The surface covered by this nanobody lay on a Knr4/Smi1-like domain-containing protein from the Rhizobium/Agrobacterium group. It was formed by several strands and the loops and helices around them, and it mixed aromatic and aliphatic side chains with acidic residues and accessible backbone. All structures were models, and every rise or fall in binding was a computed prediction that no experiment checked.

Target sequence: MLGRLRHGYQLPGASLSEIEACEASISIILPEDYKAFLRISNGFNDEVGQGYLVLWSVAELAKADGYELFEFQVDRFLIGSNGGPTAYGIIGGSYISIPFVFAGAWSDEVRVLGRTFDEFTRAVEAGEGS

Starting nanobody sequence: QVQLQESGGGLVQPGGSLRLSCIASGRTSSLVAVGWFRQVPGKERTFVSGIILITGITYYVNSVKGRFTISRDRAKNTVYLQMNSLKPEDTAVYYCAATTWRNLLSYWGQGTQVTVSS

Computed backbone of the complex, before any changes:
């Protein structure tokens, strides 16, 4: 399963109602596999193989934007970091990395790490997106 | 929307110090990170330093490590760049930039000139 994730679990996991409240607060529907992880662990913070993975809790996500910028399609958002200058996020259902601050367009800076949480954490384990 | 305004630039001799300020206003709760870039005429903007607002983690380009310090005052929605031991090659227009939590938008200030010359 996810044996690559060891000591960084943030217990207890988030309840279904906490996750739903978070989604409502930020007007974003999180991927089902990510929500399954949040039910186990409300965030994450640890080394993962060659990389480092910080995932924000539902409370931290809920504070991300109290008022959405005016876009009709909310398919790009951040969920964590490598503990340094690299952010992790979700774009169109795919897990990505991007520098926290960048000079060009976001689309020039994004690296796709995987389409599932398992693929994403495997990419982090391999040191991709660091 | 977020507006950024830099201040603190000027003329200074080599070895001198300046402190730049970047004041953010508007929907600042949407911001996840703030950083400084600099630009020499005819060149692209290059990264100098950044701070991740959620964690407070700071990071720097190698050429300024040990000389520049980025910090923030949450109550004032202000990010600072303390620049010590300034060198002529630090001469540039310094821009504050900020990235949003979602939609990955970046906002830029208008820039402040830093000139290091004898």
């Amino acid at each position: 399963m996810l044996g690559r994730l060891r000591h960084g679990y943030q217990l207890p996991g988030a309840s279904l109602s906490e996750i739903e409240a978070c989604e409502a607060s930020i007007s974003i529907i999180l991927p089902e596999d990510y929500k399954a992880f949040l039910r186990i662990s409300n965030g994450f913070n640890d080394e993962v193989g060659q990389g480092y993975l910080v995932l924000w809790s539902v409370a931290e996500l809920a504070k991300a934007d109290g008022y959405e910028l005016f876009e009709f399609q909310v398919d790009r958002f951040l969920i964590g970091s490598n503990g340094g200058p690299t952010a992790y996020g979700i774009i169109g259902g795919s897990y990505i990395s991007i520098p926290f601050v960048f000079a060009g367009a976001w689309s020039d800076e994004v690296r796709v790490l995987g389409r599932t949480f398992d693929e994403f954490t495997r990419a982090v384990e391999a040191g991709e997106g660091s | 929307q977020v507006q950024l305004q830099e201040s603190g630039g000027g003329l200074v001799q080599p070895g001198g110090s300046l402190r730049l300020s970047c004041i953010a206003s508007g929907r600042t709760s949407s911001l996840v990170a703030v950083g400084w870039f600099r630009q020499v005429p005819g060149k692209e903007r290059t990264f100098v330093s950044g701070i991740i607002l959620i964690t407070g983690i700071t990071y720097y380009v190698n050429s300024v490590k040990g000389r520049f310090t980025i910090s923030r005052d949450r109550a004032k929605n202000t990010v600072y760049l303390q620049m010590n031991s300034l060198k002529p090659e630090d001469t540039a227009v310094y821009y504050c930039a900020a990235t949003t939590w979602r939609n990955l938008l970046s906002y830029w200030g208008q820039g402040t000139q830093v000139t290091v010359s004898s």

Residues were numbered sequentially along each chain, without an antibody numbering scheme. Each variant was built on, and compared with, the best design so far, called the reference. The starting nanobody was the first reference.

Variant 1 carried S29→W/W101→L. In the binder's CDR1, S29 only grazed the target from K63 to G66, while W101 in CDR3 rested against target W56 and A64 and made a backbone hydrogen bond with L78. Predicted binding was greatly reduced. The complex could not be modelled reliably, so there were no new contacts to read. Leucine may have filled too little of the space left by the indole, or the added tryptophan may have crowded CDR1, but the two effects could not be separated.

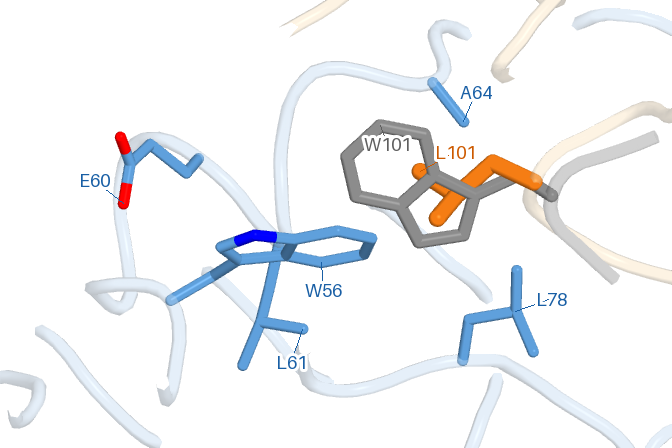
The W101→L swap is shown near target W56, A64 and L78, with the old side chain in gray, the new one in orange and target residues in blue. Only one of the repeated predictions is pictured each time, with dashes for its possible hydrogen bonds; some don't hold up in repeat predictions, and the text doesn't count them.

Variant 2 made the single CDR3 swap L104→W, where the leucine touched target L78 and W106. Predicted binding was essentially unchanged. The tryptophan kept both partners and also reached target R76, F77, I96, I98 and V110. However, binder N103 lost its backbone-to-backbone hydrogen bond with target R76, and target V74 passed from binder R102 to N103. The wider hydrophobic contact may have been offset by this adjustment of the loop. The reference stayed as it was.

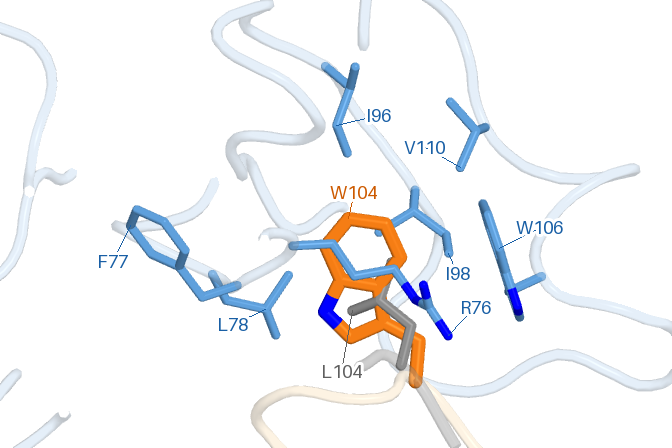
The L104→W swap is shown among target R76, L78, I96, I98 and W106.

Variant 3 combined V34→D/Y59→V. Binder V34, in CDR1, lightly brushed target V101, and Y59, in CDR2, lay against target P85. Predicted affinity fell sharply, and no dependable binding position emerged. Position 34 usually points into a nanobody's core, where a charge is costly, and valine offers much less surface to a proline than an aromatic ring does. Either swap could have been responsible.

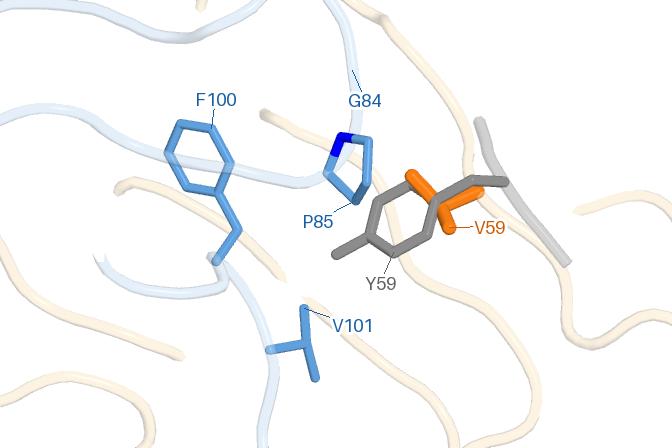
The Y59→V swap is shown beside target G84, P85 and F100.

In variant 4 the swap was N103→Y, at a CDR3 residue whose backbone hydrogen-bonded to target R76. Predicted binding was reduced, and the placement of the nanobody became uncertain. Tyrosine has the same backbone groups as asparagine, so the likely difficulty was fitting a large ring there while keeping those groups aligned with the target.

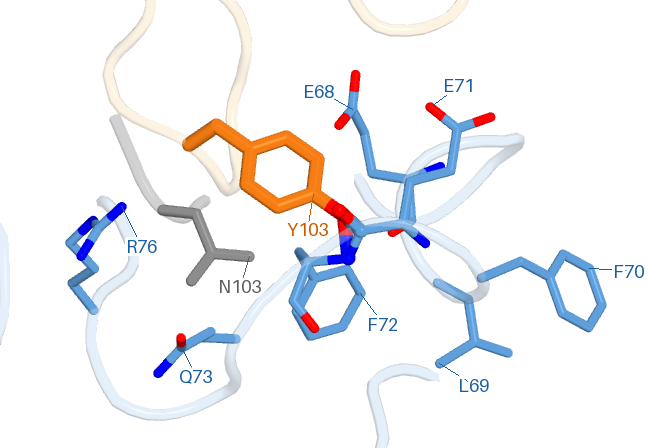
The N103→Y swap is shown with target E68, F70, F72 and R76.

Variant 5 paired I52→L/R102→T. In CDR2, I52 touched target G84 and F100. In CDR3, R102 formed a salt bridge with target D65, hydrogen-bonded to the backbone of I26 and leaned on I26, V74 and F77. Predicted affinity fell. The leucine kept only target F100, and the threonine met only L69. Binder I54 also left target W56, and binder N103 lost its backbone-to-backbone bond with R76. Losing arginine's reach and charge was a plausible cause, although the leucine may have contributed.

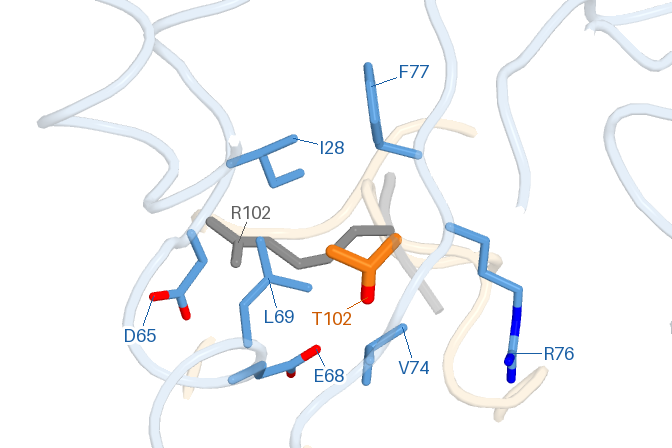
The R102→T swap is shown with target D65, L69, V74 and F77.

Variant 6 tested T99→V in CDR3. The threonine hydrogen-bonded to the backbone of target F100 and sat against target F102. A large drop in predicted affinity followed, and the model settled on no trustworthy complex. Valine is almost the same shape as threonine but has a methyl in place of the hydroxyl, which suggested that the hydrogen bond was important. Covering a backbone polar group without giving it a partner generally carries a penalty.

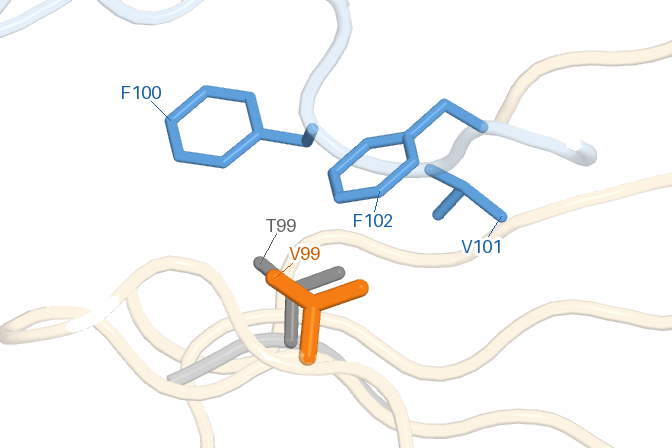
The T99→V swap is shown next to target F100, V101 and F102.

Variant 7 brought together I52→T/W101→L. Binder I52 touched target G84 and F100, and binder W101 lay on W56 and A64 while bonding to the backbone of L78. Predicted binding was strongly reduced, again without a reliable arrangement of the two proteins. Having the same leucine and the same outcome as variant 1 cast suspicion on the loss of the tryptophan. Still, a polar threonine beside target F100 could have done harm of its own.

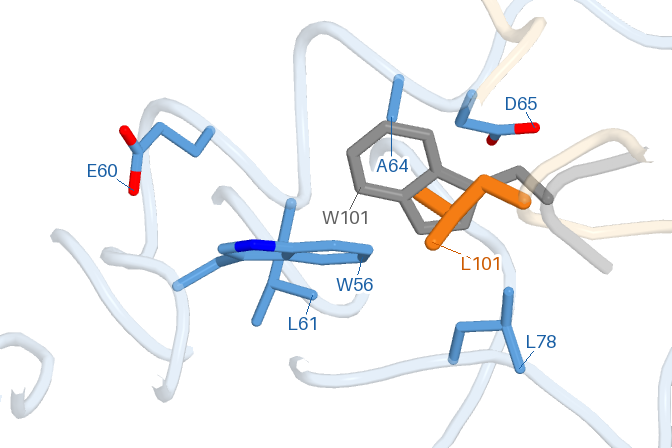
The W101→L swap is shown with target W56, L61, A64 and L78.

Variant 8 changed CDR2 with T55→D/Y59→F. Binder T55 had no consistent contact with the target, and Y59 touched target P85. Predicted affinity rose. The aspartate formed a hydrogen bond to target W56, whose indole NH is a natural partner for a carboxylate. The phenylalanine met target G84 and F100 as well as P85, perhaps settling more easily on this nonpolar patch without a hydroxyl. Elsewhere, binder L104 gained target R76, while binder F37 lost A103 and binder R102 lost V74. The credit belonged to the pair, and both swaps were carried into the new reference.

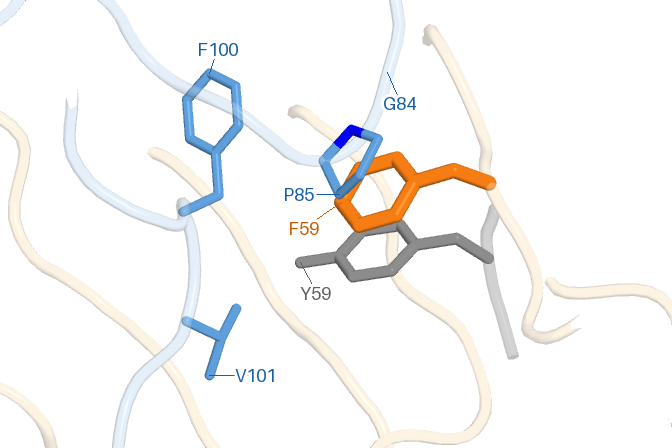
The Y59→F swap is shown against target G84, P85 and F100.

Variant 9 introduced L104→P, replacing a leucine that now touched target R76, L78 and W106. Predicted binding was reduced. Proline kept W106 and reached I98 but gave up R76 and L78. The rest of CDR3 shifted too: binder T100 and R102 formed hydrogen bonds to target E68, while binder T99 left F102 and binder W101 left I26. Proline's short side chain and constrained backbone probably suited neither the hydrophobic pocket nor the shape of the loop.

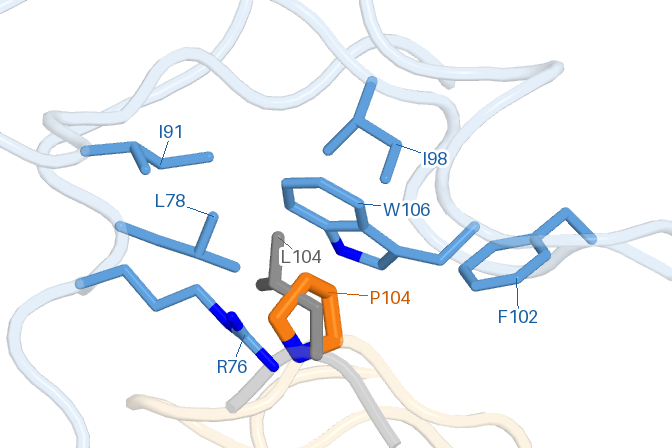
The L104→P swap is shown with target R76, L78, I98 and W106.

Variant 10 made the swap D55→W at the binder aspartate that hydrogen-bonded to target W56. Predicted affinity fell steeply. The tryptophan lay against target W56 and E60, but the hydrogen bond was gone, binder I54 lost those same residues, and binder I57 lost G83. New contacts from binder R27 to target Y67 and from binder W101 to W56 did not compensate. The bulky ring seemed to have displaced its CDR2 neighbors as well as removing a polar interaction.

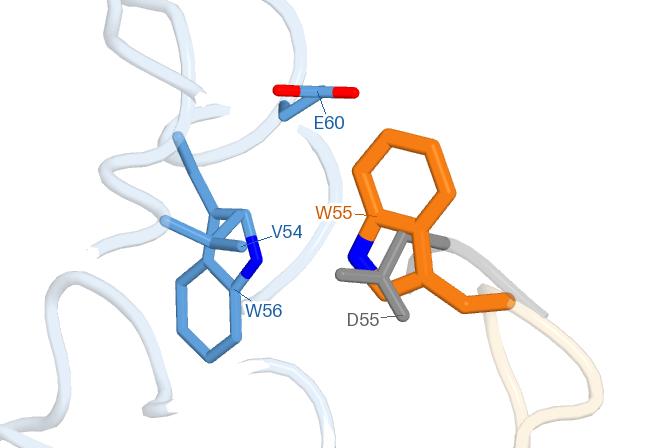
The D55→W swap is shown near target V54, W56 and E60.

With F59→W, variant 11 enlarged the binder ring that covered target G84, P85 and F100. Predicted binding was reduced. Tryptophan touched the same residues, and binder T99 even added a contact with target F100, so the contacts did not explain the result. The larger ring may simply have fitted less comfortably.

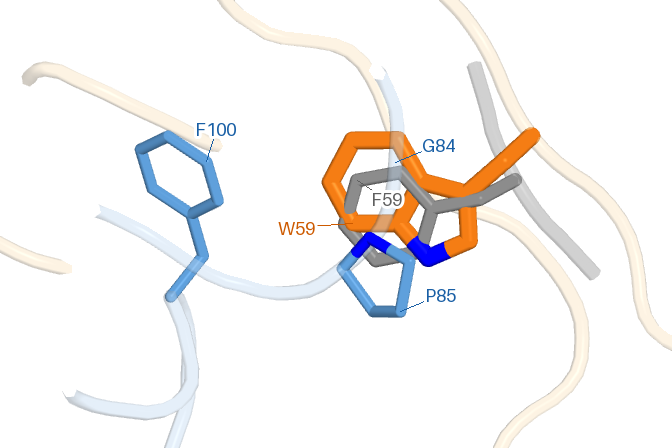
The F59→W swap is shown beside target G84, P85 and F100.

Variant 12 returned to L104→W, now alongside D55 and F59, with the binder's leucine touching target R76, L78 and W106. Predicted binding was improved. As in variant 2, the tryptophan added target F77, I96, I98 and V110, and binder N103 lost its backbone-to-backbone bond with R76. This time, though, binder R102 gained contact with target V74 instead of losing it. Fuller occupation of the pocket probably helped, but the nearly identical contacts did not clearly explain why the benefit appeared only in this background. The variant became the reference.

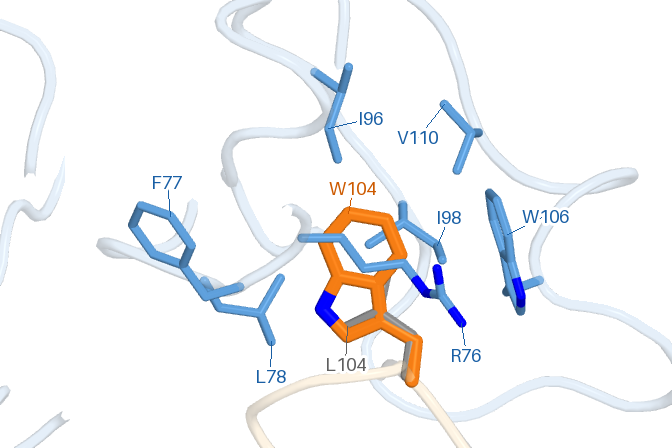
The L104→W swap is shown with target F77, L78, I96, I98, W106 and V110.

Variant 13 tried S30→I in CDR1, where the serine made only glancing contact with target G66. Predicted affinity rose. Isoleucine rested against target D65 and E68, presumably along their carbon atoms. Binder S29 gained a hydrogen bond to D65, and binder R27 exchanged a salt bridge with E68 for contact with Y67 and a hydrogen bond to its backbone. The larger, branched side chain may have seated CDR1 more snugly on this target loop. I30 was kept in the new reference.

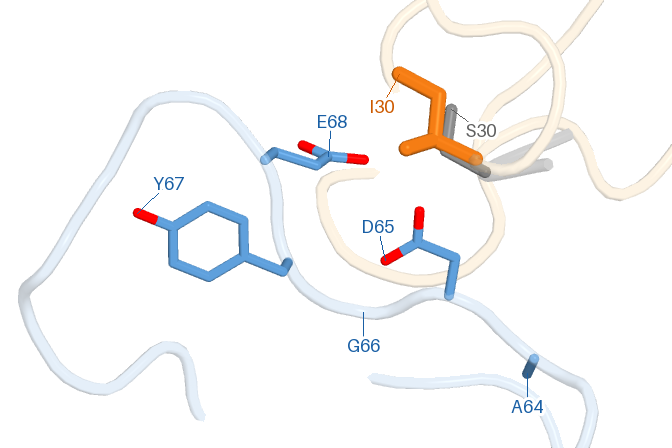
The S30→I swap is shown along target D65, G66, Y67 and E68.

Variant 14 shortened a CDR2 side chain with I52→V, where the isoleucine touched target F100. There was no real change in predicted binding. Valine held the same contact, binder F47 and T99 picked up target V101, and binder R27 lost its bond to the Y67 backbone. Isoleucine's extra carbon apparently added little, and the reference was retained.

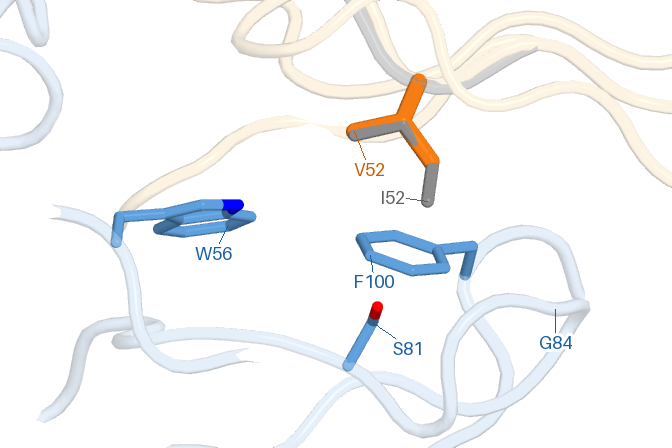
The I52→V swap is shown with target W56, G84 and F100.

Variant 15 altered CDR3 with W101→Y/N103→T. In the reference, binder W101 was surrounded by target I26, I28, A64, G66, F77 and L78 and hydrogen-bonded to the L78 backbone. Binder N103 touched target E68 and F70 and hydrogen-bonded to E68 and, through its backbone, to R76. Predicted affinity fell. Tyrosine preserved the bond to L78 but lost target I26, I28 and G66, while threonine kept the hydrogen bonds and traded F70 for F72. Binder R27 also moved from target D65 and Y67 to E71. A less completely filled pocket at position 101 was a reasonable explanation, though neither swap was tested alone.

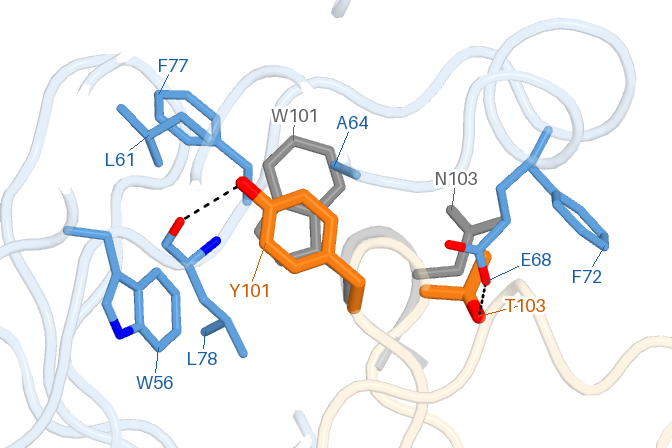
The W101→Y/N103→T swaps are shown with target A64, E68, F72, F77 and L78.

The best design overall was variant 13, which carried S30→I/T55→D/Y59→F/L104→W. Its predicted binding was greatly improved over the start, and its interface was modelled with confidence.

Final nanobody sequence: QVQLQESGGGLVQPGGSLRLSCIASGRTSILVAVGWFRQVPGKERTFVSGIILIDGITFYVNSVKGRFTISRDRAKNTVYLQMNSLKPEDTAVYYCAATTWRNWLSYWGQGTQVTVSS

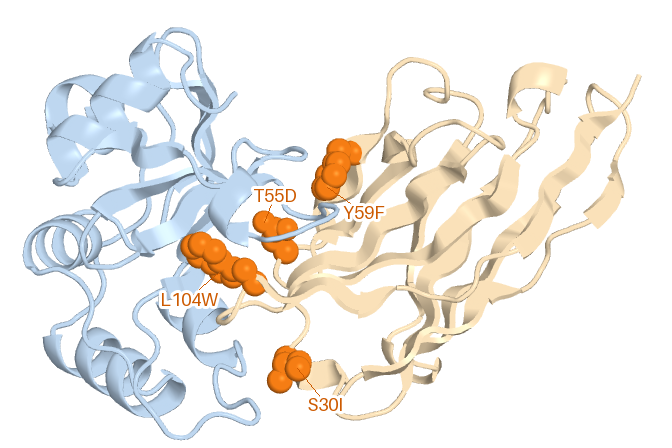
The whole final complex is shown with the target in pale blue, the binder in pale orange and the side chains that differ from the start as orange spheres.

Taken together, the predictions favored a CDR3 that combined large aromatic side chains with well-placed hydrogen bonds. Binder position 99 called for threonine, whose hydroxyl could meet the backbone of target F100. Tryptophan at 104 suited the pocket formed by target L78, I96, I98, W106 and V110, although its advantage appeared only with D55 and F59 present. The designs that fared best also kept binder W101 beside target F77 and L78, R102 reaching the backbone of I26, and the compact, polar N103 near E68 and R76. The case for W101 and R102 rested on paired swaps.

Around that center, the predictions favored isoleucine at binder position 30 against target D65 and E68, and the combination of aspartate at 55 facing target W56 with phenylalanine at 59 over G84, P85 and F100. Either isoleucine or valine served at 52, next to target F100. They argued against removing the hydroxyl at 99, putting proline at 104, or placing larger rings at 55, 59 and 103, and, less certainly, against shrinking 101 or 102 or adding a charge at 34.